Student: The target is an Hpt domain-containing protein from Cellvibrio polysaccharolyticus: MEMAMTLKSIMSGAKPTTAKKRSTMSVNTLDREVLTSLRLIMEEDFAALLNAWWQDAGEKMAQLHEAVRNDDHDAVRRTAHSLKGSGSNLGLLALNAVCQEIESTATSMNLASEATGHMLVNLQQSINASAQALQEETGVILIGANFSG

The starting minibinder is: MNKEDEKFSRLFRFMLKMLIMALLLDEKEKEEYKEKKVRELTKEQLEEVLKIIKENPDDLDDDFKKEMIEFKEYILKRLEE

The two are predicted to dock like this:
Amino acid sequence: MEMAMTLKSIMSGAKPTTAKKRSTMSVNTLDREVLTSLRLIMEEDFAALLNAWWQDAGEKMAQLHEAVRNDDHDAVRRTAHSLKGSGSNLGLLALNAVCQEIESTATSMNLASEATGHMLVNLQQSINASAQALQEETGVILIGANFSG
Amino acid sequence: MNKEDEKFSRLFRFMLKMLIMALLLDEKEKEEYKEKKVRELTKEQLEEVLKIIKENPDDLDDDFKKEMIEFKEYILKRLEE
């Protein structure tokens, strides 16, 4: 079953190897092999998939802000985990690294600290950079993605 | 050129699209997407999708496994009425 092996590869969520060829500012941000596979699978729904991610990322960012306001360490960990999962499915390498750091430190963080505020800004910047890289790589317009200040 | 292989390939891709999209959609969007896409299939085709789900391995990512279970339940409900 050629298709079953393709499914297993994509749905396992693991992408271990390095990609050597890059074209622009997206060198350390995207796993192009994952994106190529997704484009082939999703066909006409590929743009909808990327926009679903963009909307989900915004929602998760809002959830993170609320979790911090509520001093809810477990909610911070769960939300970072969720962002990491969706990023992995799209090959968002840089975003995954940021989410992993947040997830692994969530229970020990002082959520009232300035360091937590810097973490949220850094995560938002990583999400925006991922969205920009996706648009550059794929040509898909992410609705509402304006990164100018 | 086997027409049966083409039908299987299309239904397999349909299953993949549903699972991948479900990982990113909220519950309302997920239900709308399922209704839209499942309506395009006949009962016979939905039964073939169930066979494909049944044949898939247990070593999937936990998030995909959860969505596969939910999608399987959705199809079973649609087949019963």

Tutor: All structures and binding effects here come from calculation, not from experiment.

Student: What happens with binder edits Asp5Glu, Phe12Tyr and Leu24Val? Asp5 has no steady contact, Phe12 rests on target Met3, Ala4 and Leu7, and Leu24 on target Leu49, Ala52, Trp53 and Ser86.

Tutor: Predicted binding is about unchanged, so the starting design remains the parent, the best design so far. The binder shifts, Tyr12 only grazes target Thr6, and the shorter Val24 keeps just target Leu49 and Ala52. Glu5 touches nothing steadily. The contacts don't explain why these losses cost so little.

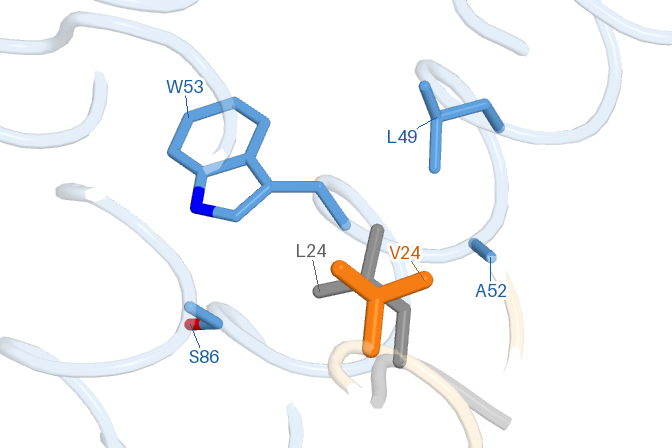
Leu24Val beside target Leu49, Ala52, Trp53 and Ser86, with the old side chain gray, the new one orange and target residues blue. These views use one predicted model apiece and draw its polar contacts as dashes; some don't hold up in repeat predictions, and the text doesn't count them.

Student: And Phe12Tyr and Leu24Val with Ser9Tyr and Leu60Tyr? Ser9 brushes target Met3, and Leu60, in a loop, lies on target Met11.

Tutor: The modelled interaction gets stronger, and this variant becomes the parent. Tyr9 packs against target Met3 and Tyr60 against target Lys8. Val24 meets target Leu49, Ala52 and Trp53, while Tyr12 makes only light contact. The broad rings at 9 and 60 may supply the gain, though neither is tested alone.

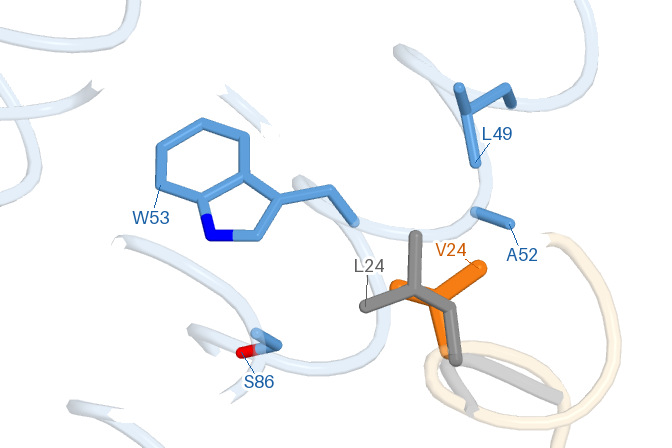
Leu24Val with target Leu49, Ala52, Trp53 and Ser86.

Student: How about Tyr9Pro, Leu16Arg, Tyr33Glu and Asp61Asn? Tyr9 touches target Met3, Leu16 touches target Leu7 and Ile41, and Tyr33 hydrogen-bonds to target Asp45. Asp61 has no lasting partner.

Tutor: The calculation strongly disfavors them, finding no reliable binding arrangement. Proline could disrupt the first helix, arginine brings charge to a greasy patch, and glutamate could repel target Asp45. Any of these might be responsible.

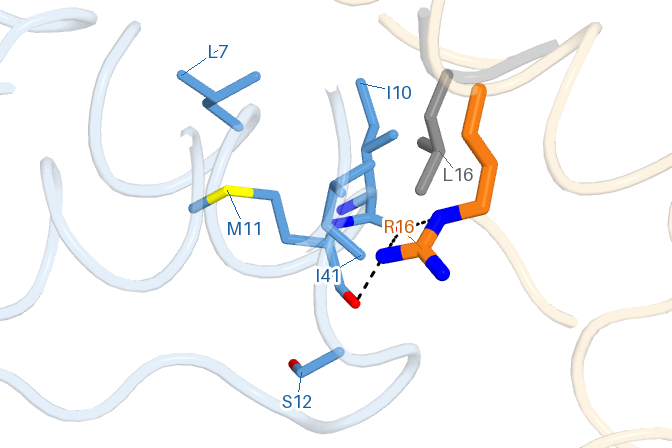
Leu16Arg with target Leu7, Ile10, Met11, Ser12 and Ile41.

Student: What of Ile20Leu, Asp26Lys and Glu35Lys? Ile20 sits among target Met11, Leu38, Ile41, Met42 and Leu49, while neither acid has a steady contact.

Tutor: They are predicted to impair binding severely, with no dependable placement on the target. A reshaped central side chain arrives with two charge reversals, so the cause can't be assigned.

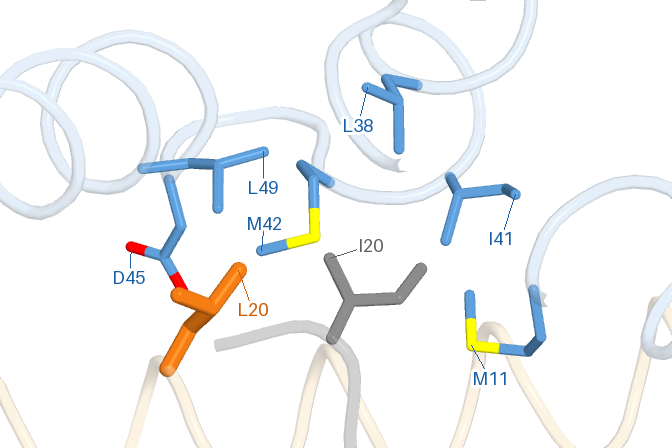
Ile20Leu overlaid on the parent's pose, with target Met11, Leu38, Ile41, Met42 and Leu49.

Student: Take Met21Lys, Leu25Tyr and Tyr33Leu. Met21 lies against target Met42, Ala48 and Leu49, Leu25 skims target Ala52, and Tyr33 packs and hydrogen-bonds with target Asp45.

Tutor: The modelled interaction gets far weaker, and the binder's position is uncertain. Lysine probably suits Met21's nonpolar surroundings poorly, since burying a charge is costly. Losing the ring at 33 may add to that.

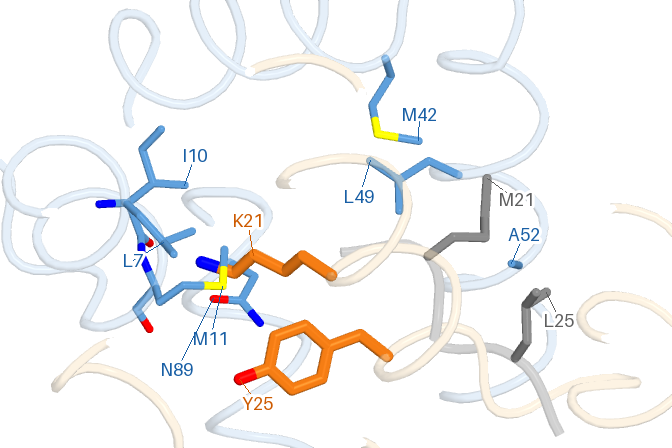
Met21Lys and Leu25Tyr overlaid on the parent's pose, near target Met42, Leu49 and Ala52.

Student: What do Val24Ile, Tyr60Phe and Asp63Asn do? Val24 contacts target Leu49, Ala52 and Trp53, Tyr60 contacts target Lys8, and Asp63 grazes target His81.

Tutor: This variant is disfavored by the calculation. Ile24 additionally reaches target Ser86 and Leu90, but Phe60 trades target Lys8 for Leu7, and Asn63 loses its light contact. Extra packing at one site does not guarantee a better whole.

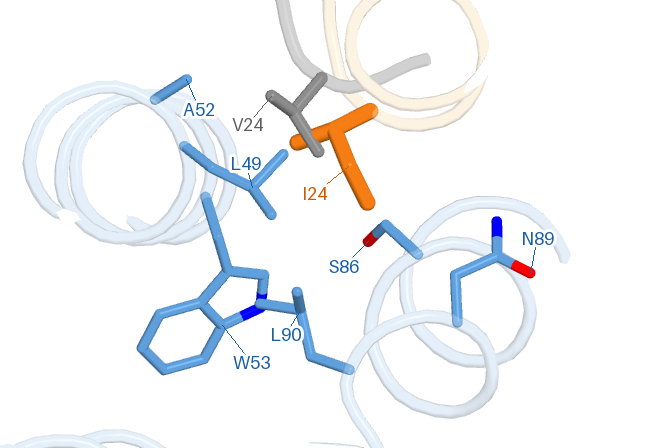
Val24Ile with target Leu49, Ala52, Trp53, Ser86 and Leu90.

Student: And Leu25Ile, Glu29Trp and Pro57Ala? Leu25 and Glu29 just brush target Ala52 and Gln55, respectively, and Pro57 has no steady contact.

Tutor: Together they are predicted to impair binding. Ile25 and Trp29 both settle on target Ala52, and Trp29 also on target Gln55. The binder shifts, gaining polar contacts elsewhere but pulling Val24 off target Ala52. The newcomers may displace existing packing, or losing proline may loosen its loop.

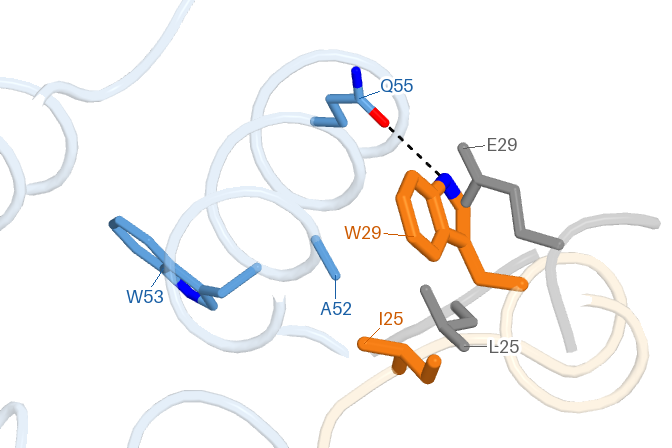
Glu29Trp and Leu25Ile with target Ala52, Trp53 and Gln55.

Student: What about Glu29Pro, Lys37Leu and Phe64Gln? Glu29 skims target Gln55, Lys37 forms salt bridges with target Glu44 and Asp45, and Phe64 rests on target Met11.

Tutor: Predicted binding falls sharply, with no convincing complex. Leucine cannot pair with the acids, glutamine is a polar substitute for a greasy ring, and proline may strain the second helix. Their effects can't be separated.

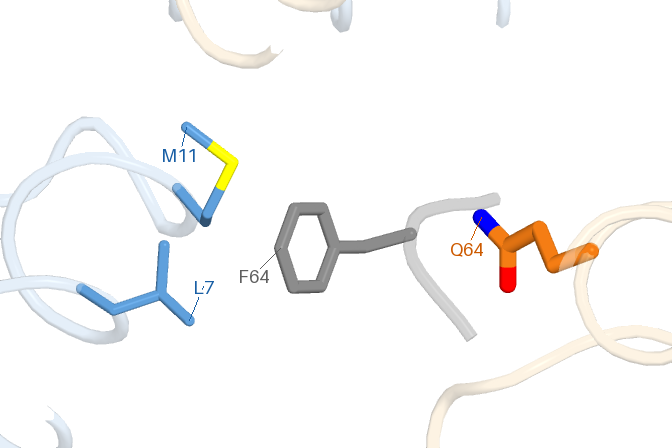
Phe64Gln overlaid on the parent's pose, with target Leu7 and Met11.

Student: Consider Lys7Leu, Arg13Leu, Leu23Met and Tyr60Phe. Binder Lys7 has no steady partner, Arg13 touches target Ile41 and pairs with target Glu43, Leu23 grazes target Ser86 and Asn89, and Tyr60 meets target Lys8.

Tutor: The modelled interaction gets weaker. In a shifted pose, Met23 reaches target Met3 and Asn89, and Leu13 keeps target Ile41. However, the salt bridge at 13 goes, as does Lys37's with target Glu44, and Phe60 has no steady contact. Both variants with Tyr60Phe fall behind, hinting that the hydroxyl matters.

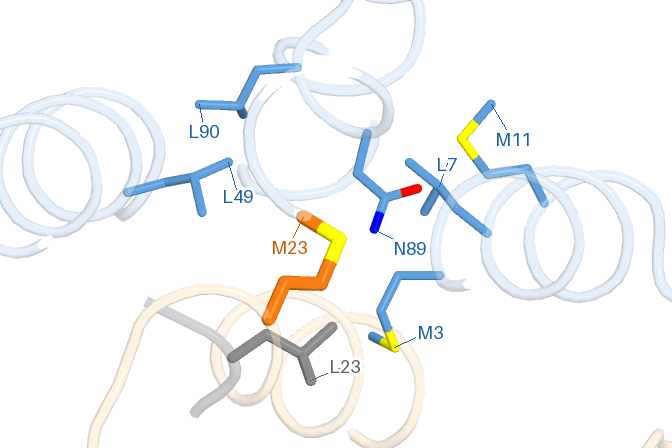
Leu23Met with target Met3, Leu7, Met11 and Asn89.

Student: How do Tyr9Phe, Ile20Leu, Tyr33Gln and Phe64Tyr fare? The old residues touch, in order, target Met3, the patch around target Ile41, target Asp45 and target Met11.

Tutor: They are heavily disfavored by the calculation, which cannot place the binder with confidence. Gln33 gives up a ring, and Tyr64 adds a hydroxyl at a nonpolar contact. Both are plausible costs, but neither is isolated.

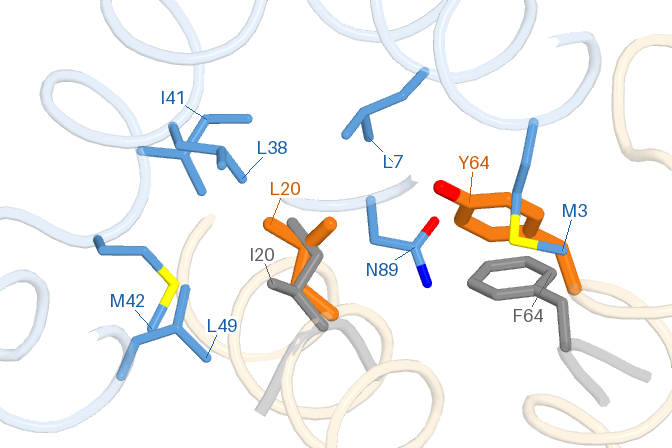
Ile20Leu and Phe64Tyr with target Leu7, Leu38, Ile41, Met42 and Leu49.

Student: And Glu4Arg, Arg13Leu, Ile20Leu and Tyr33Phe? Glu4 has no steady contact, Arg13 meets target Ile41 and Glu43, Ile20 occupies that same patch, and Tyr33 hydrogen-bonds to target Asp45.

Tutor: These are predicted to improve binding, and all carry into the new parent. Leu20 packs against target Leu38, Ile41, Met42 and Asn89, so leucine is workable here despite the earlier failures. Phe33 still rests on target Asp45, suggesting that the ring matters more than the hydrogen bond. Leu13 makes only light contact, and Arg4 nothing steady. Binder Arg10 takes over target Glu43, while Lys17 leaves it for target Asp45 and the backbone of target Met42. This rearranged polar network may contribute.

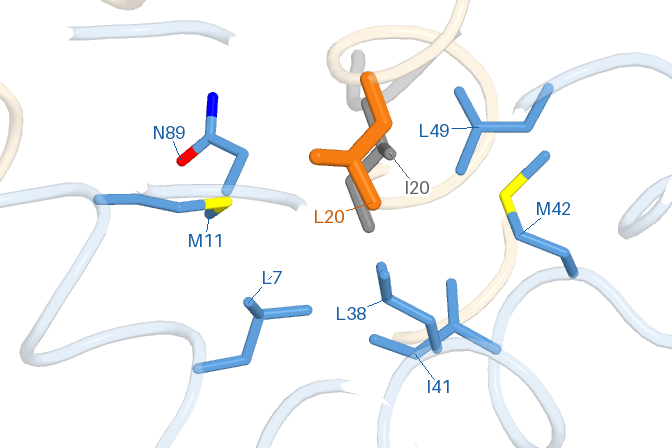
Ile20Leu with target Leu38, Ile41, Met42, Leu49 and Asn89.

Student: What comes of Tyr9Phe, Leu23Met and Asp26Lys? In this parent, Tyr9 lies on target Met1, Leu23 brushes target Asp56 and Asn89, and Asp26 sits near target Glu59.

Tutor: The calculation favors this variant, making it the parent. Lys26 replaces a like-charge encounter with a salt bridge to target Glu59, and Phe9 packs on target Met3 and Ala4. Met23 remains marginal. Charge pairing and nonpolar packing probably help, but each edit has also appeared in a losing variant, so context matters.

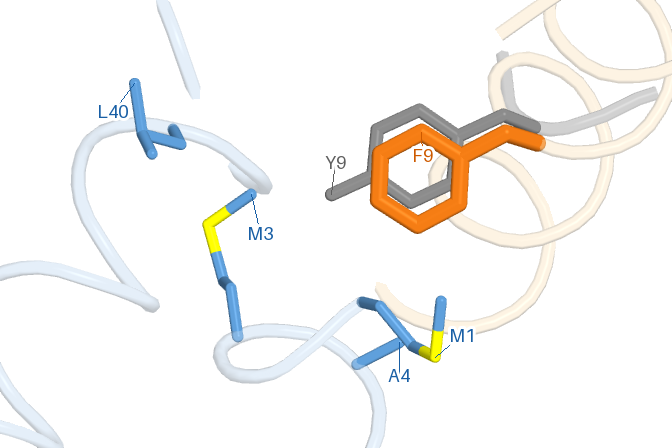
Tyr9Phe with target Met1, Met3, Ala4 and Leu40.

Student: What about Phe9Tyr, Met18Leu and Val49Ala? Phe9 covers target Met3 and Ala4, and the other two have no steady target contact.

Tutor: The modelled interaction gets much weaker. Tyr9 loses its hold and the binder shifts, separating Arg10 from target Glu43, and Leu16 and Tyr60 from target Met11, despite some new packing. Tyrosine served at 9 in earlier parents, so the other edits may share the blame by altering the binder's internal packing.

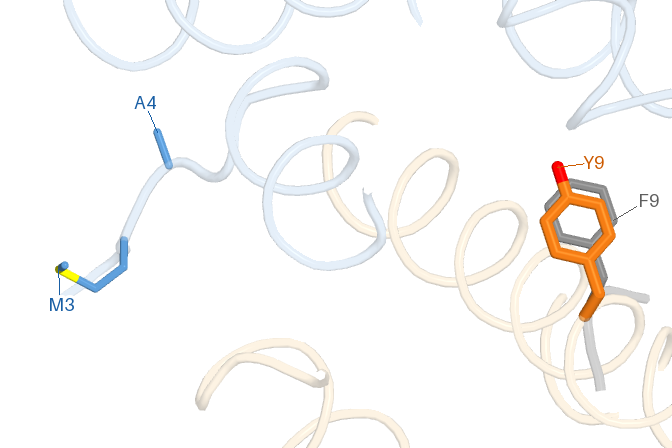
Phe9Tyr with target Met3 and Ala4.

Student: Take Phe9Trp, Leu20Ile, Met21Arg and Phe64Ile. Phe9 meets target Met3 and Ala4, Leu20 the patch around target Ile41, Met21 target Ala48 and Leu49, and Phe64 target Met11.

Tutor: A large loss of binding is predicted, and no trustworthy pose emerges. Isoleucine has already worked at 20. Arg21 is more suspect because, like lysine earlier, it puts charge on a nonpolar surface, though the edits at 9 and 64 could also hurt.

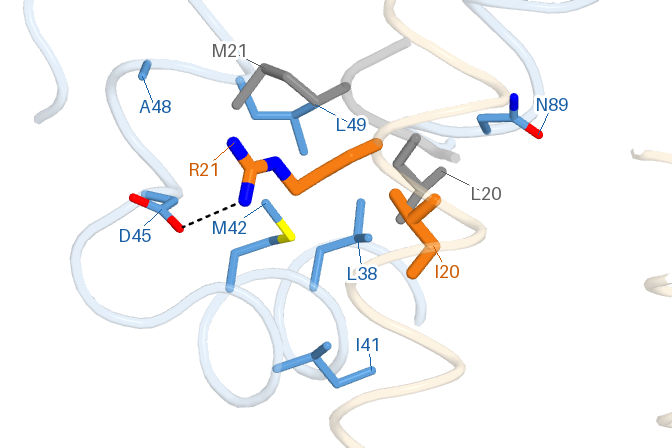
Leu20Ile and Met21Arg with target Leu38, Ile41, Met42, Ala48 and Leu49.

Student: And Arg10Met, Leu16Phe, Asp61Glu and Asp63Glu? Arg10 pairs with target Glu43, Leu16 touches target Leu7, Met11 and Ile41, and both aspartates graze the area around target His81.

Tutor: The calculation strongly disfavors the set. Phe16 keeps the same partners, Glu61 packs on target Ser12 and Glu63 stays marginal, but Met10 contacts nothing steadily. The lost salt bridge is the clearest cost, and the larger ring at 16 may also fit less comfortably.

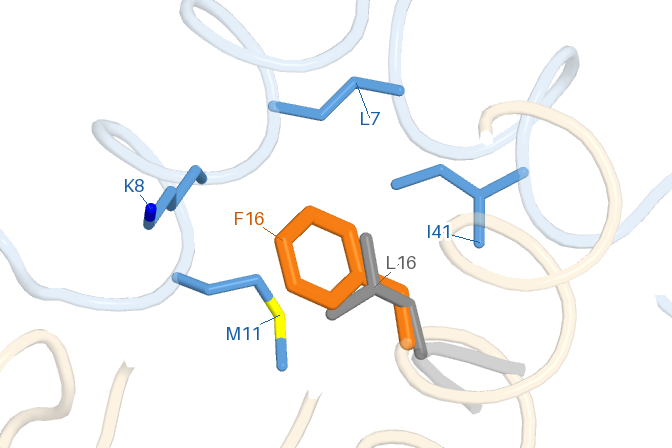
Leu16Phe with target Leu7, Lys8, Met11 and Ile41.

Student: How about Leu16Met, Met21Ile, Met23Lys and Phe64Tyr? Leu16 and Phe64 share target Met11, Met21 lies on target Ala48 and Leu49, and Met23 skims target Asp56 and Asn89.

Tutor: They are predicted to impair binding greatly. The binder adopts a different pose, with Met16 and Tyr64 lacking steady contacts, Ile21 brushing target Asp56 and Lys23 brushing target Gln55. The nonpolar face seems to need particular shapes as well as greasiness.

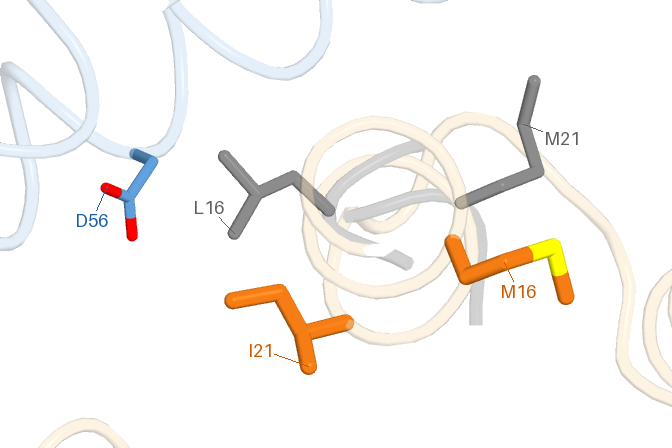
Met21Ile and Leu16Met near target Asp56, with the parent overlaid on the new pose.

Student: What do Phe8Ile, Asp59Phe and Asp61Pro bring? Phe8 has no steady contact, Asp59 grazes target Lys8 and Ser12, and Asp61 grazes target Ser12 and His81.

Tutor: Predicted binding drops steeply. Pro61 reaches target Met11, Phe59 only brushes target Lys8, and Ile8 has no steady partner, while Leu20 loses target Ile41. These modest changes don't explain so large a drop, though the loop's shape may be affected.

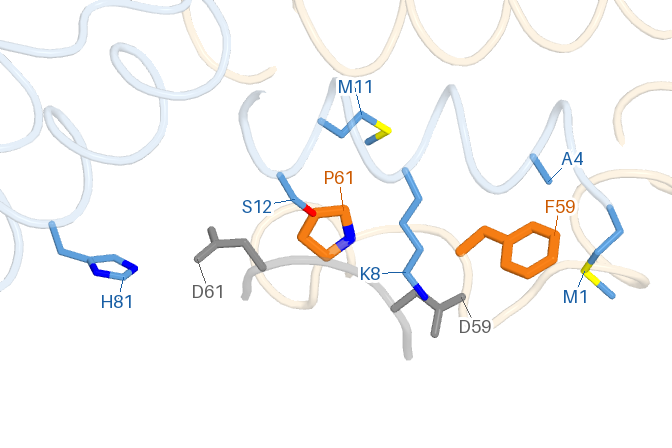
Asp61Pro and Asp59Phe with target Lys8, Met11, Ser12 and His81.

Student: Consider Arg10Ala, Leu16Ile, Phe33Leu and Phe64Met. Arg10 pairs with target Glu43, Leu16 spans target Leu7, Met11 and Ile41, Phe33 rests on target Asp45, and Phe64 on target Met11.

Tutor: The modelled interaction gets far weaker. Ala10 and Leu33 lose contact, and Ile16 and Met64 touch only target Leu7. The binder slides, Phe9 and Tyr12 move onto target Met5, and Lys17 loses its bonds to target Met42 and Glu44. Several anchors probably fail together.

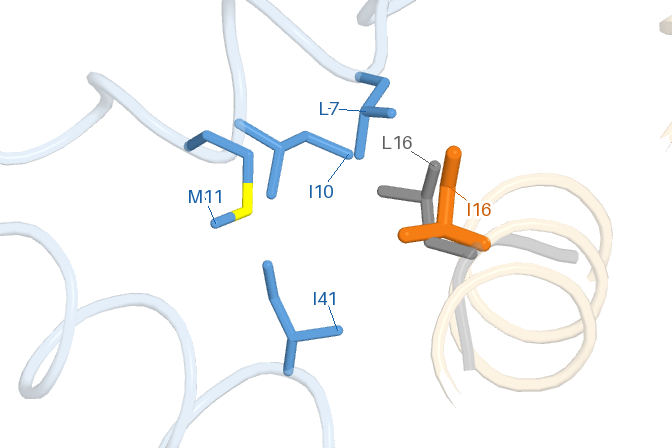
Leu16Ile with target Leu7, Ile10, Met11 and Ile41.

Student: And Leu16Pro, Phe33Tyr, Lys37Glu and Phe64Ile? Leu16, Phe33 and Phe64 have those same partners, and Lys37 pairs with target Glu44 and Asp45.

Tutor: This variant is strongly disfavored by the calculation, with no credible docking. Proline likely distorts the main binding helix, and Glu37 would face two acids. Tyr33, present in earlier parents, is a less likely culprit.

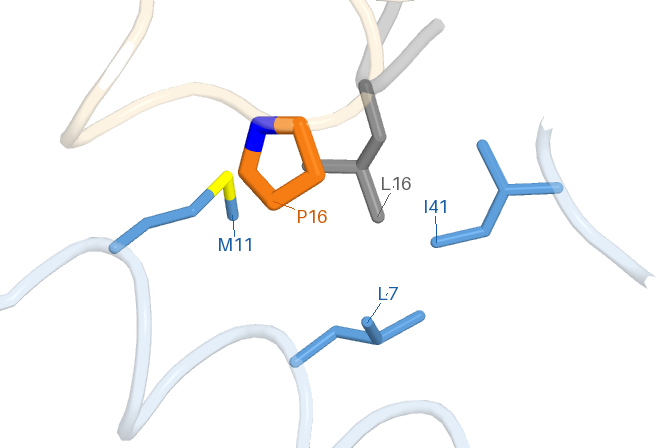
Leu16Pro overlaid on the parent's pose, with target Leu7, Met11 and Ile41.

Student: Which design is best overall?

Tutor: The parent formed by Tyr9Phe, Leu23Met and Asp26Lys. It also retains Glu4Arg, Phe12Tyr, Arg13Leu, Ile20Leu, Leu24Val, Tyr33Phe and Leu60Tyr. Its predicted binding is far stronger than the starting design's, and its interface is modelled confidently.

Its sequence is: MNKRDEKFFRLYLFMLKMLLMAMVLKEKEKEEFKEKKVRELTKEQLEEVLKIIKENPDDYDDDFKKEMIEFKEYILKRLEE

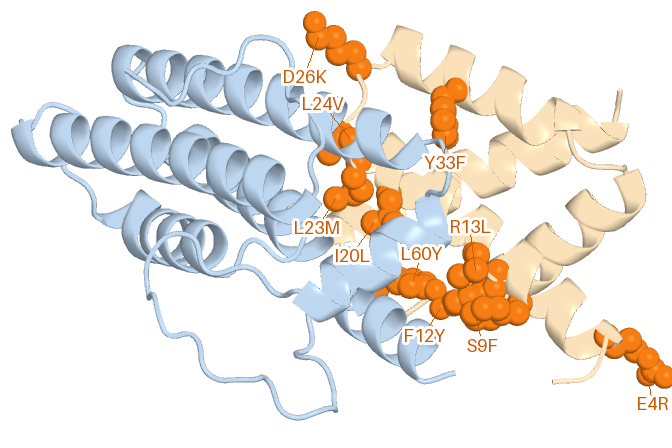
The whole final complex, with the target pale blue, the binder pale orange and side chains that differ from the start as orange spheres.

Student: So what does this target want from a binder?

Tutor: The predictions favor a nonpolar helical face bordered by positive charges. On the binder's first helix, that means Phe9 on target Met3 and Ala4, Leu16 on target Leu7, Met11 and Ile41, leucine or isoleucine at 20 against target Leu38, Ile41 and Met42, Met21 on target Ala48 and Leu49, and Val24 on target Ala52 and Trp53. Binder Tyr60 and Phe64 cover target Met11, and an aromatic ring at 33 rests on target Asp45.

Around that core, binder Arg10, Lys17 and Lys37 pair with the acidic run of target Glu43, Glu44 and Asp45, and Lys26 pairs with target Glu59.

The calculations argue against charge at 16 or 21, proline in the helices, loss of the ring at 33, and removal of the positive charge at 10 or 37. Every variant replacing Leu16 or Phe64 also fares much worse. Since edits always come in groups, these preferences are inferences about individual positions.